# Side-chain swaps in a nanobody against a Caballeronia DUF3331 protein

A histidine, set in a β-strand near the N-terminus, marked the site studied on the DUF3331 domain-containing protein from Caballeronia. The binder was a nanobody (VHH), numbered sequentially along its chain. All structures and changes in binding were computed rather than measured.

Target sequence: MGPAANGHVSITIRERLTSRTASVSWSDSQLGCFAEQVWSLGRARVEDVCSISGEHIARGDPVFRPRKMRPPAINERSVIAAHHVLDAPLAE

Starting nanobody: QVQLQESGGGSVQAGGSLRLSCVASGSIYGIKSMDWYRQAPGKQRELVAGIESSGRTYYGDFVKGRFTISRDNAKNTVYLQMDSLKPEDTAVYYCAATQKLSSITSLYYWGHGTQVTVSS

Backbone model:
């Protein structure tokens, strides 16, 4: 999803759900929001920038991205570098 | 909030050069990267180049040394110098920025874009 115009996205990692999934809050100032969305561990398909830290992501790097859904989520191409989730402690 | 304003787009013949500028204004504390993306009609947005607050730079594979990103911290401005332009570089170019608010929360911003058209 490309940007529509001057706008912003807010992203918060809410919690780790399993070893391979996390709950993420995602909000776009113009397009809508997911108060809670499941993101899953995978590998980057393209060069990109981590949505939480601004660090470079190379193709093949471990990332979390929104779990596939139908119809595709408006944020389906969003990624965060996996370490931001994996380095967080699991709940009890 | 951060506002991003792109400029410097236009039309050029293949082989030519353009320099894009992106000025960040507003509450700019905490910006960790500023980046250029591009999107051609019917195609998905793709990363062109970026620069981290540390000064580290990175480029999309298709750039192949033709573009250079730089930053002027005094002006809160990043530049994209585009040389050896090709018709396939025709797209709207967007400036984007990532602002880290905490270890788990960030804001991501983008401008409204500037058109680059490269004719053969």

The binder's CDR3 initially paired through its backbone with the target strand carrying that histidine, H8. CDR1 and CDR2 met a second patch, around target V49 and G54 to H56. Each design was made from the current lead and compared with it.

## 1. T98V

Binder T98, in CDR3, rested against target G54. The swap amounted to a large predicted downgrade to binding. No reliable pose emerged. Valine resembles threonine but lacks its hydroxyl, which may have mattered among these particular neighbours, though the contacts did not show why.

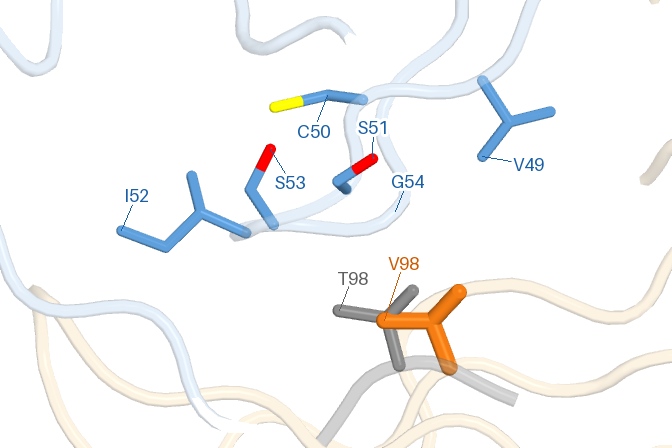
T98V beside target V49 to G54, with the old side chain gray, the new one orange and target residues blue. These views use one predicted model apiece and draw its polar contacts as dashes; only those that persist from model to model count as bonds in the text.

## 2. Y108E

Binder Y108, in CDR3, paired with the backbone of target V9. Edited by Y108E, the nanobody was predicted to bind far less strongly. Its placement became uncertain. Glutamate has the same backbone groups, so losing the ring or adding charge beside a hydrophobic residue was the likelier cause.

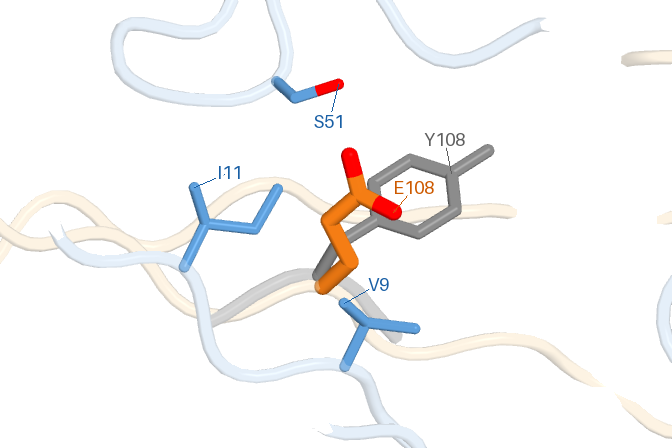
Y108E, laid onto the earlier pose, near target V9, I11 and S51.

## 3. S106W+Y108V

In CDR3, binder S106 paired with target I11, hydrogen-bonded to the backbone of target S51 and touched target I52, while binder Y108 paired with target V9. With both swaps in place, predicted engagement was far worse than for the current lead. The complex had no dependable arrangement. Tryptophan may have crowded the space between strand and loop, but its effect was not isolated.

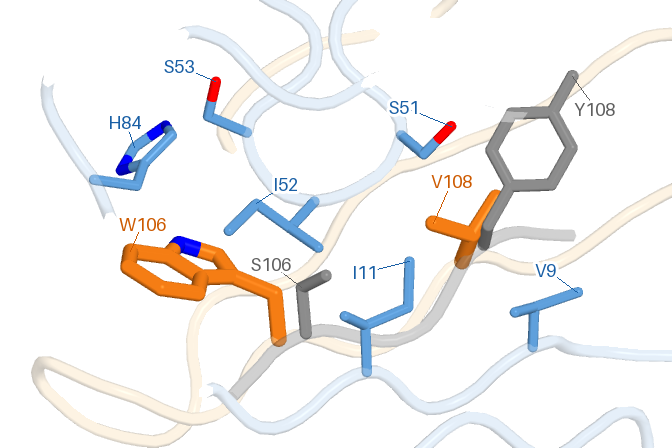
S106W+Y108V near target V9, I11, S51 and I52.

## 4. D35E+Y108F

Binder D35, in CDR1, lay against target V49, and binder Y108 paired with target V9. The swaps were a large computed setback for binding. No pose could be trusted. Both changes were conservative, a longer acid and a ring without its hydroxyl, and either could have been responsible.

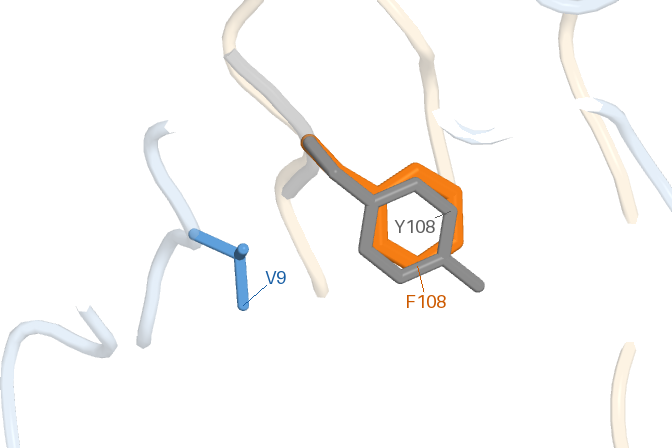
Y108F beside target V9.

## 5. S106D+Y108F

Binder S106 contacted target I11, S51 and I52, and binder Y108 held the backbone of target V9. So edited, the nanobody was expected to bind far more weakly. Its position was unresolved. Burying aspartate beside isoleucines could have been costly, although Y108F again prevented a clean attribution.

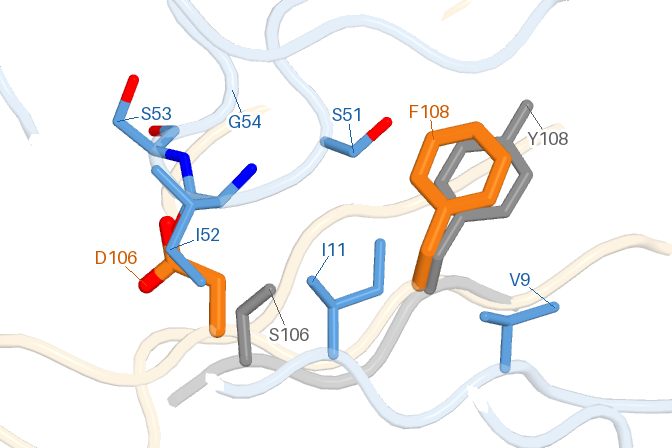
S106D+Y108F, laid onto the earlier pose, near target V9, I11 and I52.

## 6. Y109D

Binder Y109, in CDR3, packed against target H8. With Y109D in place, the modelled engagement fell far below the current lead's. No credible pose remained. A short, charged side chain probably could not replace the ring's broad surface.

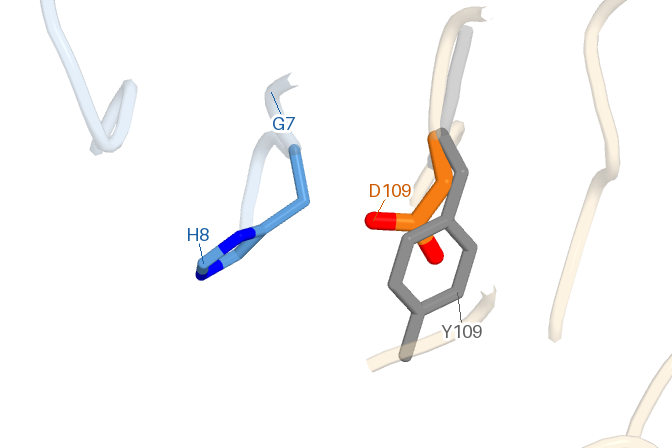
Y109D, laid onto the earlier pose, beside target G7 and H8.

## 7. I104T

Binder I104, in CDR3, paired with the backbone of target I13. The swap was a plain downgrade to predicted binding. The pose was uncertain. Threonine kept the strand-favoring β-branch but offered less hydrophobic surface, which may explain the loss.

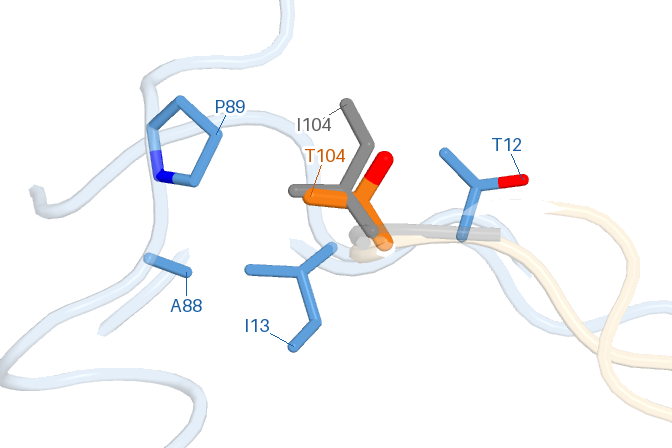
I104T near target T12, I13, A88 and P89.

## 8. E52F+K100R+Y108N+Y109H

Binder E52, in CDR2, hydrogen-bonded to the backbone of target H56, and binder K100, in CDR3, grazed target I52 and H84. Binder Y108 and Y109 met target V9 and H8, respectively. Carrying these swaps, the nanobody was predicted to bind far less strongly. It found no settled placement. Replacing both tyrosines was a plausible cause, but no single swap could be blamed.

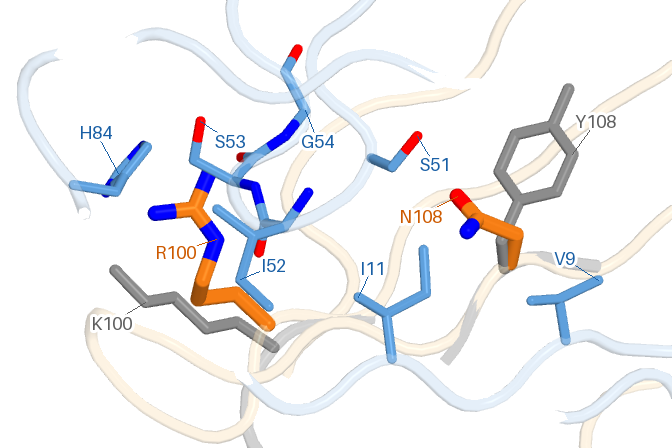
Y108N and K100R, laid onto the earlier pose, near target V9, I52 and H84.

## 9. I104S

Binder I104 formed backbone hydrogen bonds with target I13. With serine there, computed engagement was far worse than for the current lead. The pose was again unreliable. The loss exceeded that with threonine, suggesting that branching and bulk helped hold the strand.

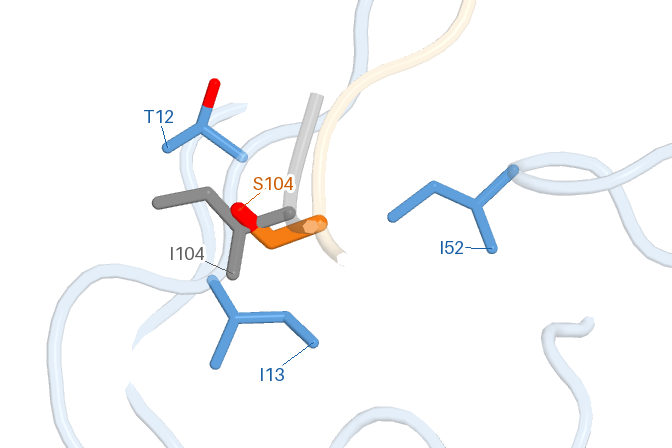
I104S near target T12, I13 and I52.

## 10. D35N+E52R+T98V+S106A

Binder D35 touched target V49, binder E52 bonded to the backbone of target H56, and binder T98 touched target G54. Binder S106 contacted target I11, S51 and I52. The combination was a large predicted upgrade to binding and became the current lead.

Binder N35 and V98 kept their predecessors' packing, while R52 now lay against target E55. Binder A106 retained target I11 and I52 but lost the bond to S51, and binder I104 gained packing on target I13. Removing two acids probably suited a patch bearing target E47, D48 and E55. No swap earned individual credit, but T98V, damaging alone, was evidently acceptable in this company.

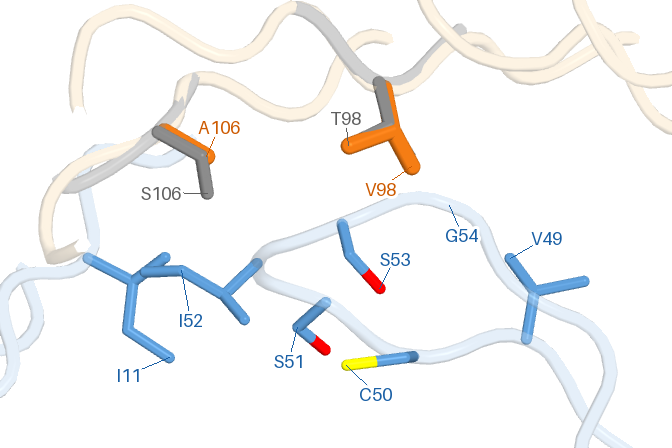
S106A and T98V near target I11, I52 and G54.

## 11. S54D

Binder S54, in CDR2, had no persistent target contact. After the swap, the nanobody was predicted to bind about as strongly, and the current lead stayed. Aspartate also remained clear of the target, which probably explained the tolerance, although binder V98 gained contact with target I52.

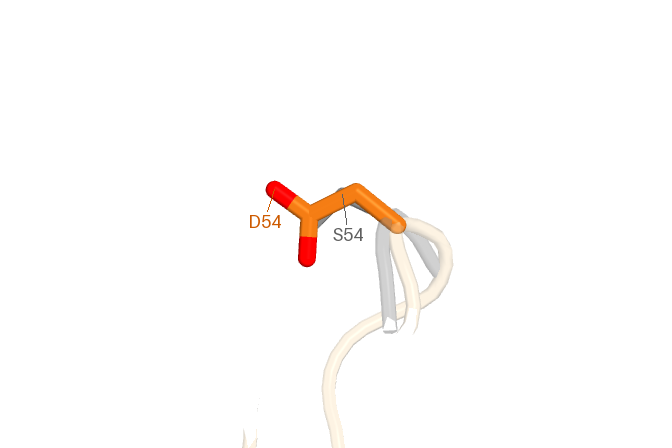
S54D, with no target residue close enough to be drawn.

## 12. K100R+L107T

In CDR3, binder K100 brushed target I52, S53 and H84, and binder L107 packed on target S10. With both swaps in place, predicted engagement was better, and this design became the current lead.

The pose shifted. Binder R100 settled against target S53, and T107 only skimmed target G7 and H8. Binder I104 now paired with and packed on target I11, suggesting that the strand had slid by two residues. Binder Y94 reached target A4, while binder S33, N35 and Y37 lost, respectively, packing on target G54, packing on V49 and a hydrogen bond to D48. Threonine's strand preference or arginine's reach may have favored the new register.

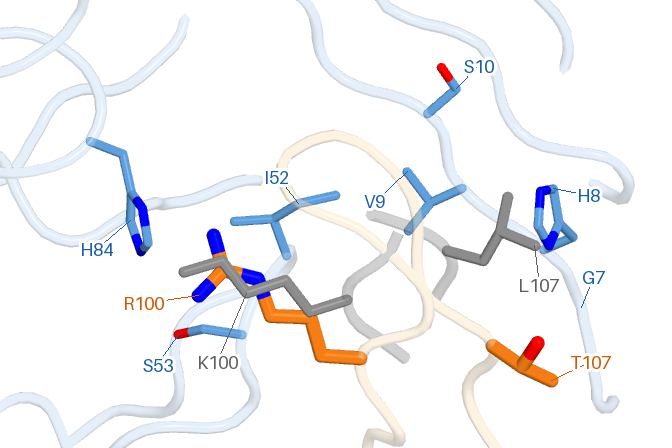
K100R+L107T near target G7, H8, S10 and S53.

## 13. S33T

Binder S33, in CDR1, hydrogen-bonded to the backbone of target G54. The swap was an upgrade to modelled binding and was carried forward. Threonine kept that bond and added packing on target E55 and H56. Binder K32 also reached target E55, and framework R45 reached target M1. The added methyl group probably filled space without sacrificing the hydroxyl.

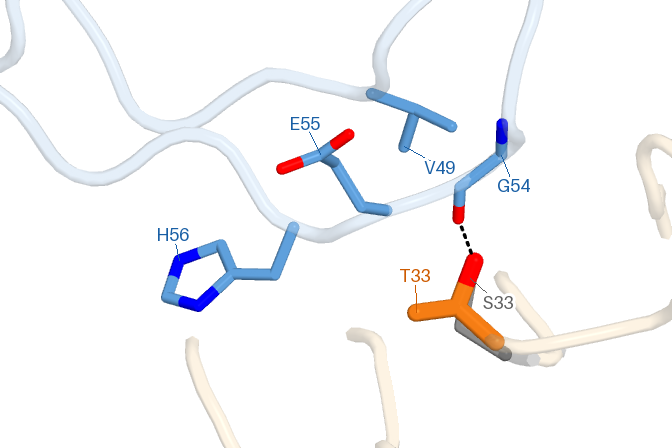
S33T beside target G54, E55 and H56.

## 14. T33S+N35D+R100K+A106S

Binder T33 contacted target G54 to H56, binder N35 grazed target V49, and binder R100 lay on target S53. Binder A106 bonded through its backbone to target H8 and V9 and touched target I52. With these starting residues restored, the nanobody was predicted to bind far less strongly. No dependable pose survived. Losing the T33 methyl and returning an acid near target D48 may both have contributed.

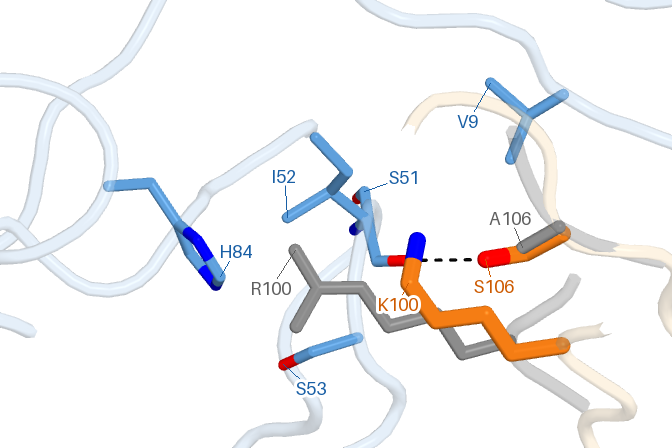
A106S and R100K near target V9, I52 and S53.

## 15. I104L

Binder I104 paired with and packed against target I11. With leucine in place, expected engagement was far worse than for the current lead.

The pose moved, and L104 paired with target I13, as in the starting register, and touched target I13 and A88. Binder Q1 and Y37 regained bonds to target H8 and D48, but binder K32 and T33 lost target E55, and T33 lost its bond to target G54. Leucine is equally large but lacks a β-branch, so shape apparently mattered as well as hydrophobicity.

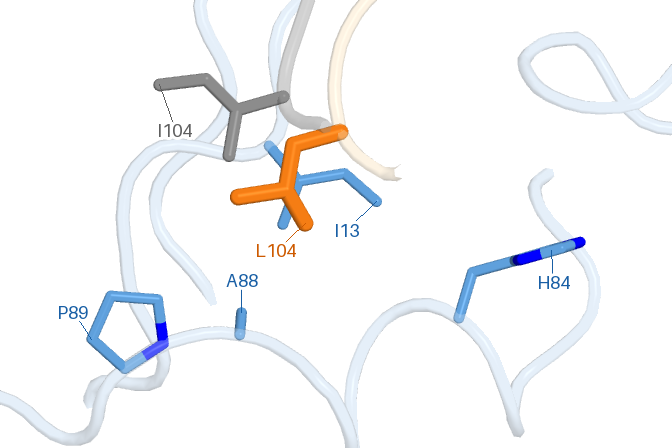
I104L near target I13 and A88, with the old binder laid onto the new pose.

## 16. R52V+Y108R

Binder R52 hydrogen-bonded to and packed on target H56. Binder Y108 paired with target G7, packed along target N6 to V9 and D28, and hydrogen-bonded to target D28 and Q30. The swaps were a plain predicted downgrade to binding.

In a displaced pose, binder V52 merely brushed target G54, while R108 returned to pairing with target V9 and bonded to the backbone of target V49. Binder K32 and T33 again lost target E55. Valine was probably too short to reach target H56, and arginine may have fitted the tyrosine site poorly; the effects were not separated.

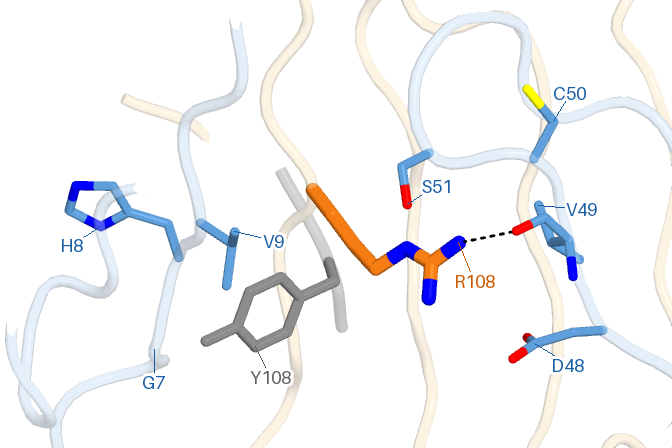
Y108R near target G7, V9 and V49.

## 17. Y58I

Binder Y58, in CDR2, packed on target H56. Edited by Y58I, the nanobody was computed to bind far less strongly. Its placement became unreliable. Isoleucine probably lacked the reach and flat face that suited the histidine.

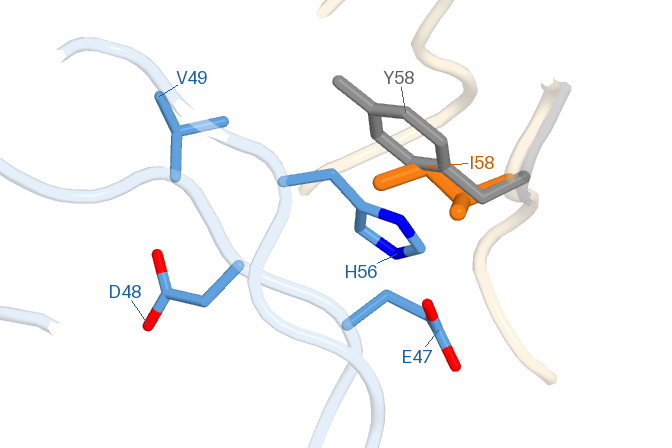
Y58I, laid onto the earlier pose, near target V49 and H56.

## 18. K32E+T33S+L101R+T107D

In CDR1, binder K32 touched target E55, and T33 contacted target G54 to H56. In CDR3, binder L101 grazed target H8, and T107 grazed target G7 and H8. With these swaps in place, predicted engagement was worse than for the current lead.

The pose changed. Binder E32 only skimmed target S53, S33 held target G54 alone, and R101 had no lasting contact. Binder D107 hydrogen-bonded to target H8 and S10, and contacts with target D48 and V49 returned, but binder R45 lost the target's N-terminus. Repulsion between binder E32 and target E55 may have contributed.

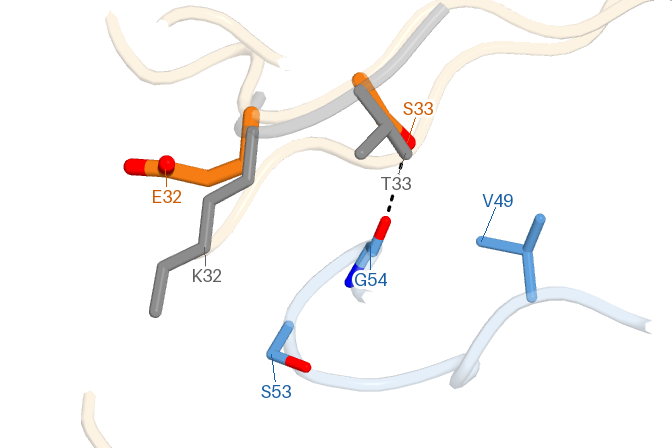
K32E and T33S near target S53 and G54, with the old binder laid onto the new pose.

## 19. G30A

Binder G30, in CDR1, made no regular contact with the target. The swap was neutral for predicted binding and was not kept. Alanine also stayed off the interface, where a methyl group apparently made little difference.

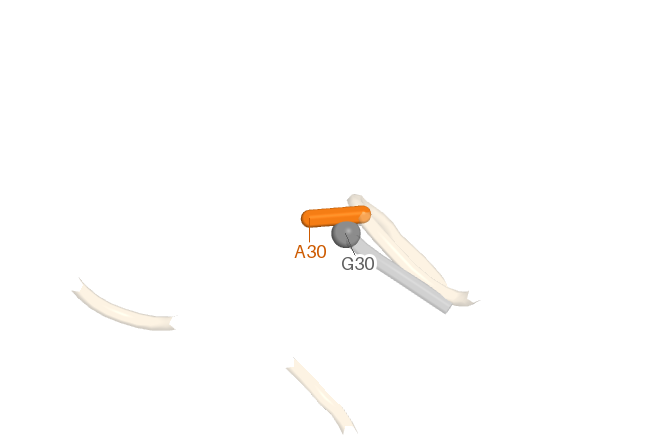
G30A, with no target residue near enough to be drawn.

## The best design and the target's preferences

Design 13 was the best overall, carrying S33T+D35N+E52R+T98V+K100R+S106A+L107T. It was predicted to bind far better than the starting nanobody, with a confidently modelled interface.

Final sequence: QVQLQESGGGSVQAGGSLRLSCVASGSIYGIKTMNWYRQAPGKQRELVAGIRSSGRTYYGDFVKGRFTISRDNAKNTVYLQMDSLKPEDTAVYYCAAVQRLSSITATYYWGHGTQVTVSS

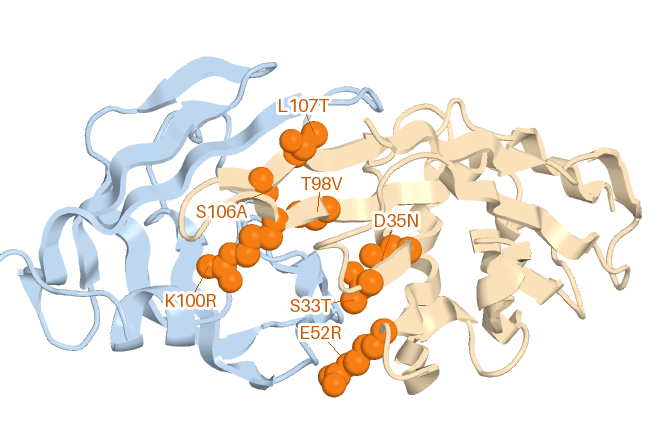
The final complex, with the target pale blue, the binder pale orange and side chains differing from the start as orange spheres.

The predictions favored a CDR3 strand pairing binder 104, 106 and 108 with target I11, V9 and G7. Position 104 preferred β-branched, hydrophobic isoleucine. The best design had small alanine at 106 against target I52, tyrosine at 108 with its hydroxyl available to target D28 and Q30, and tyrosine at 109 on target N6.

At the second patch, the predictions favored threonine at binder 33 for the backbone of target G54 and an aromatic ring at binder 58 for target H56. Binder R52, K32, V98 and R100 covered target H56, E55, G54 and S53, respectively, though their individual benefits were not established. Framework contacts with the target's N-terminus, R59 and R77 completed the interface.

The predictions argued against replacing binder I104 or the interface tyrosines, and, less directly, against bulk or charge at binder 106 and acids facing target D48 or E55. Designs that regained the starting contact with target D48 at the expense of target E55 all fared worse.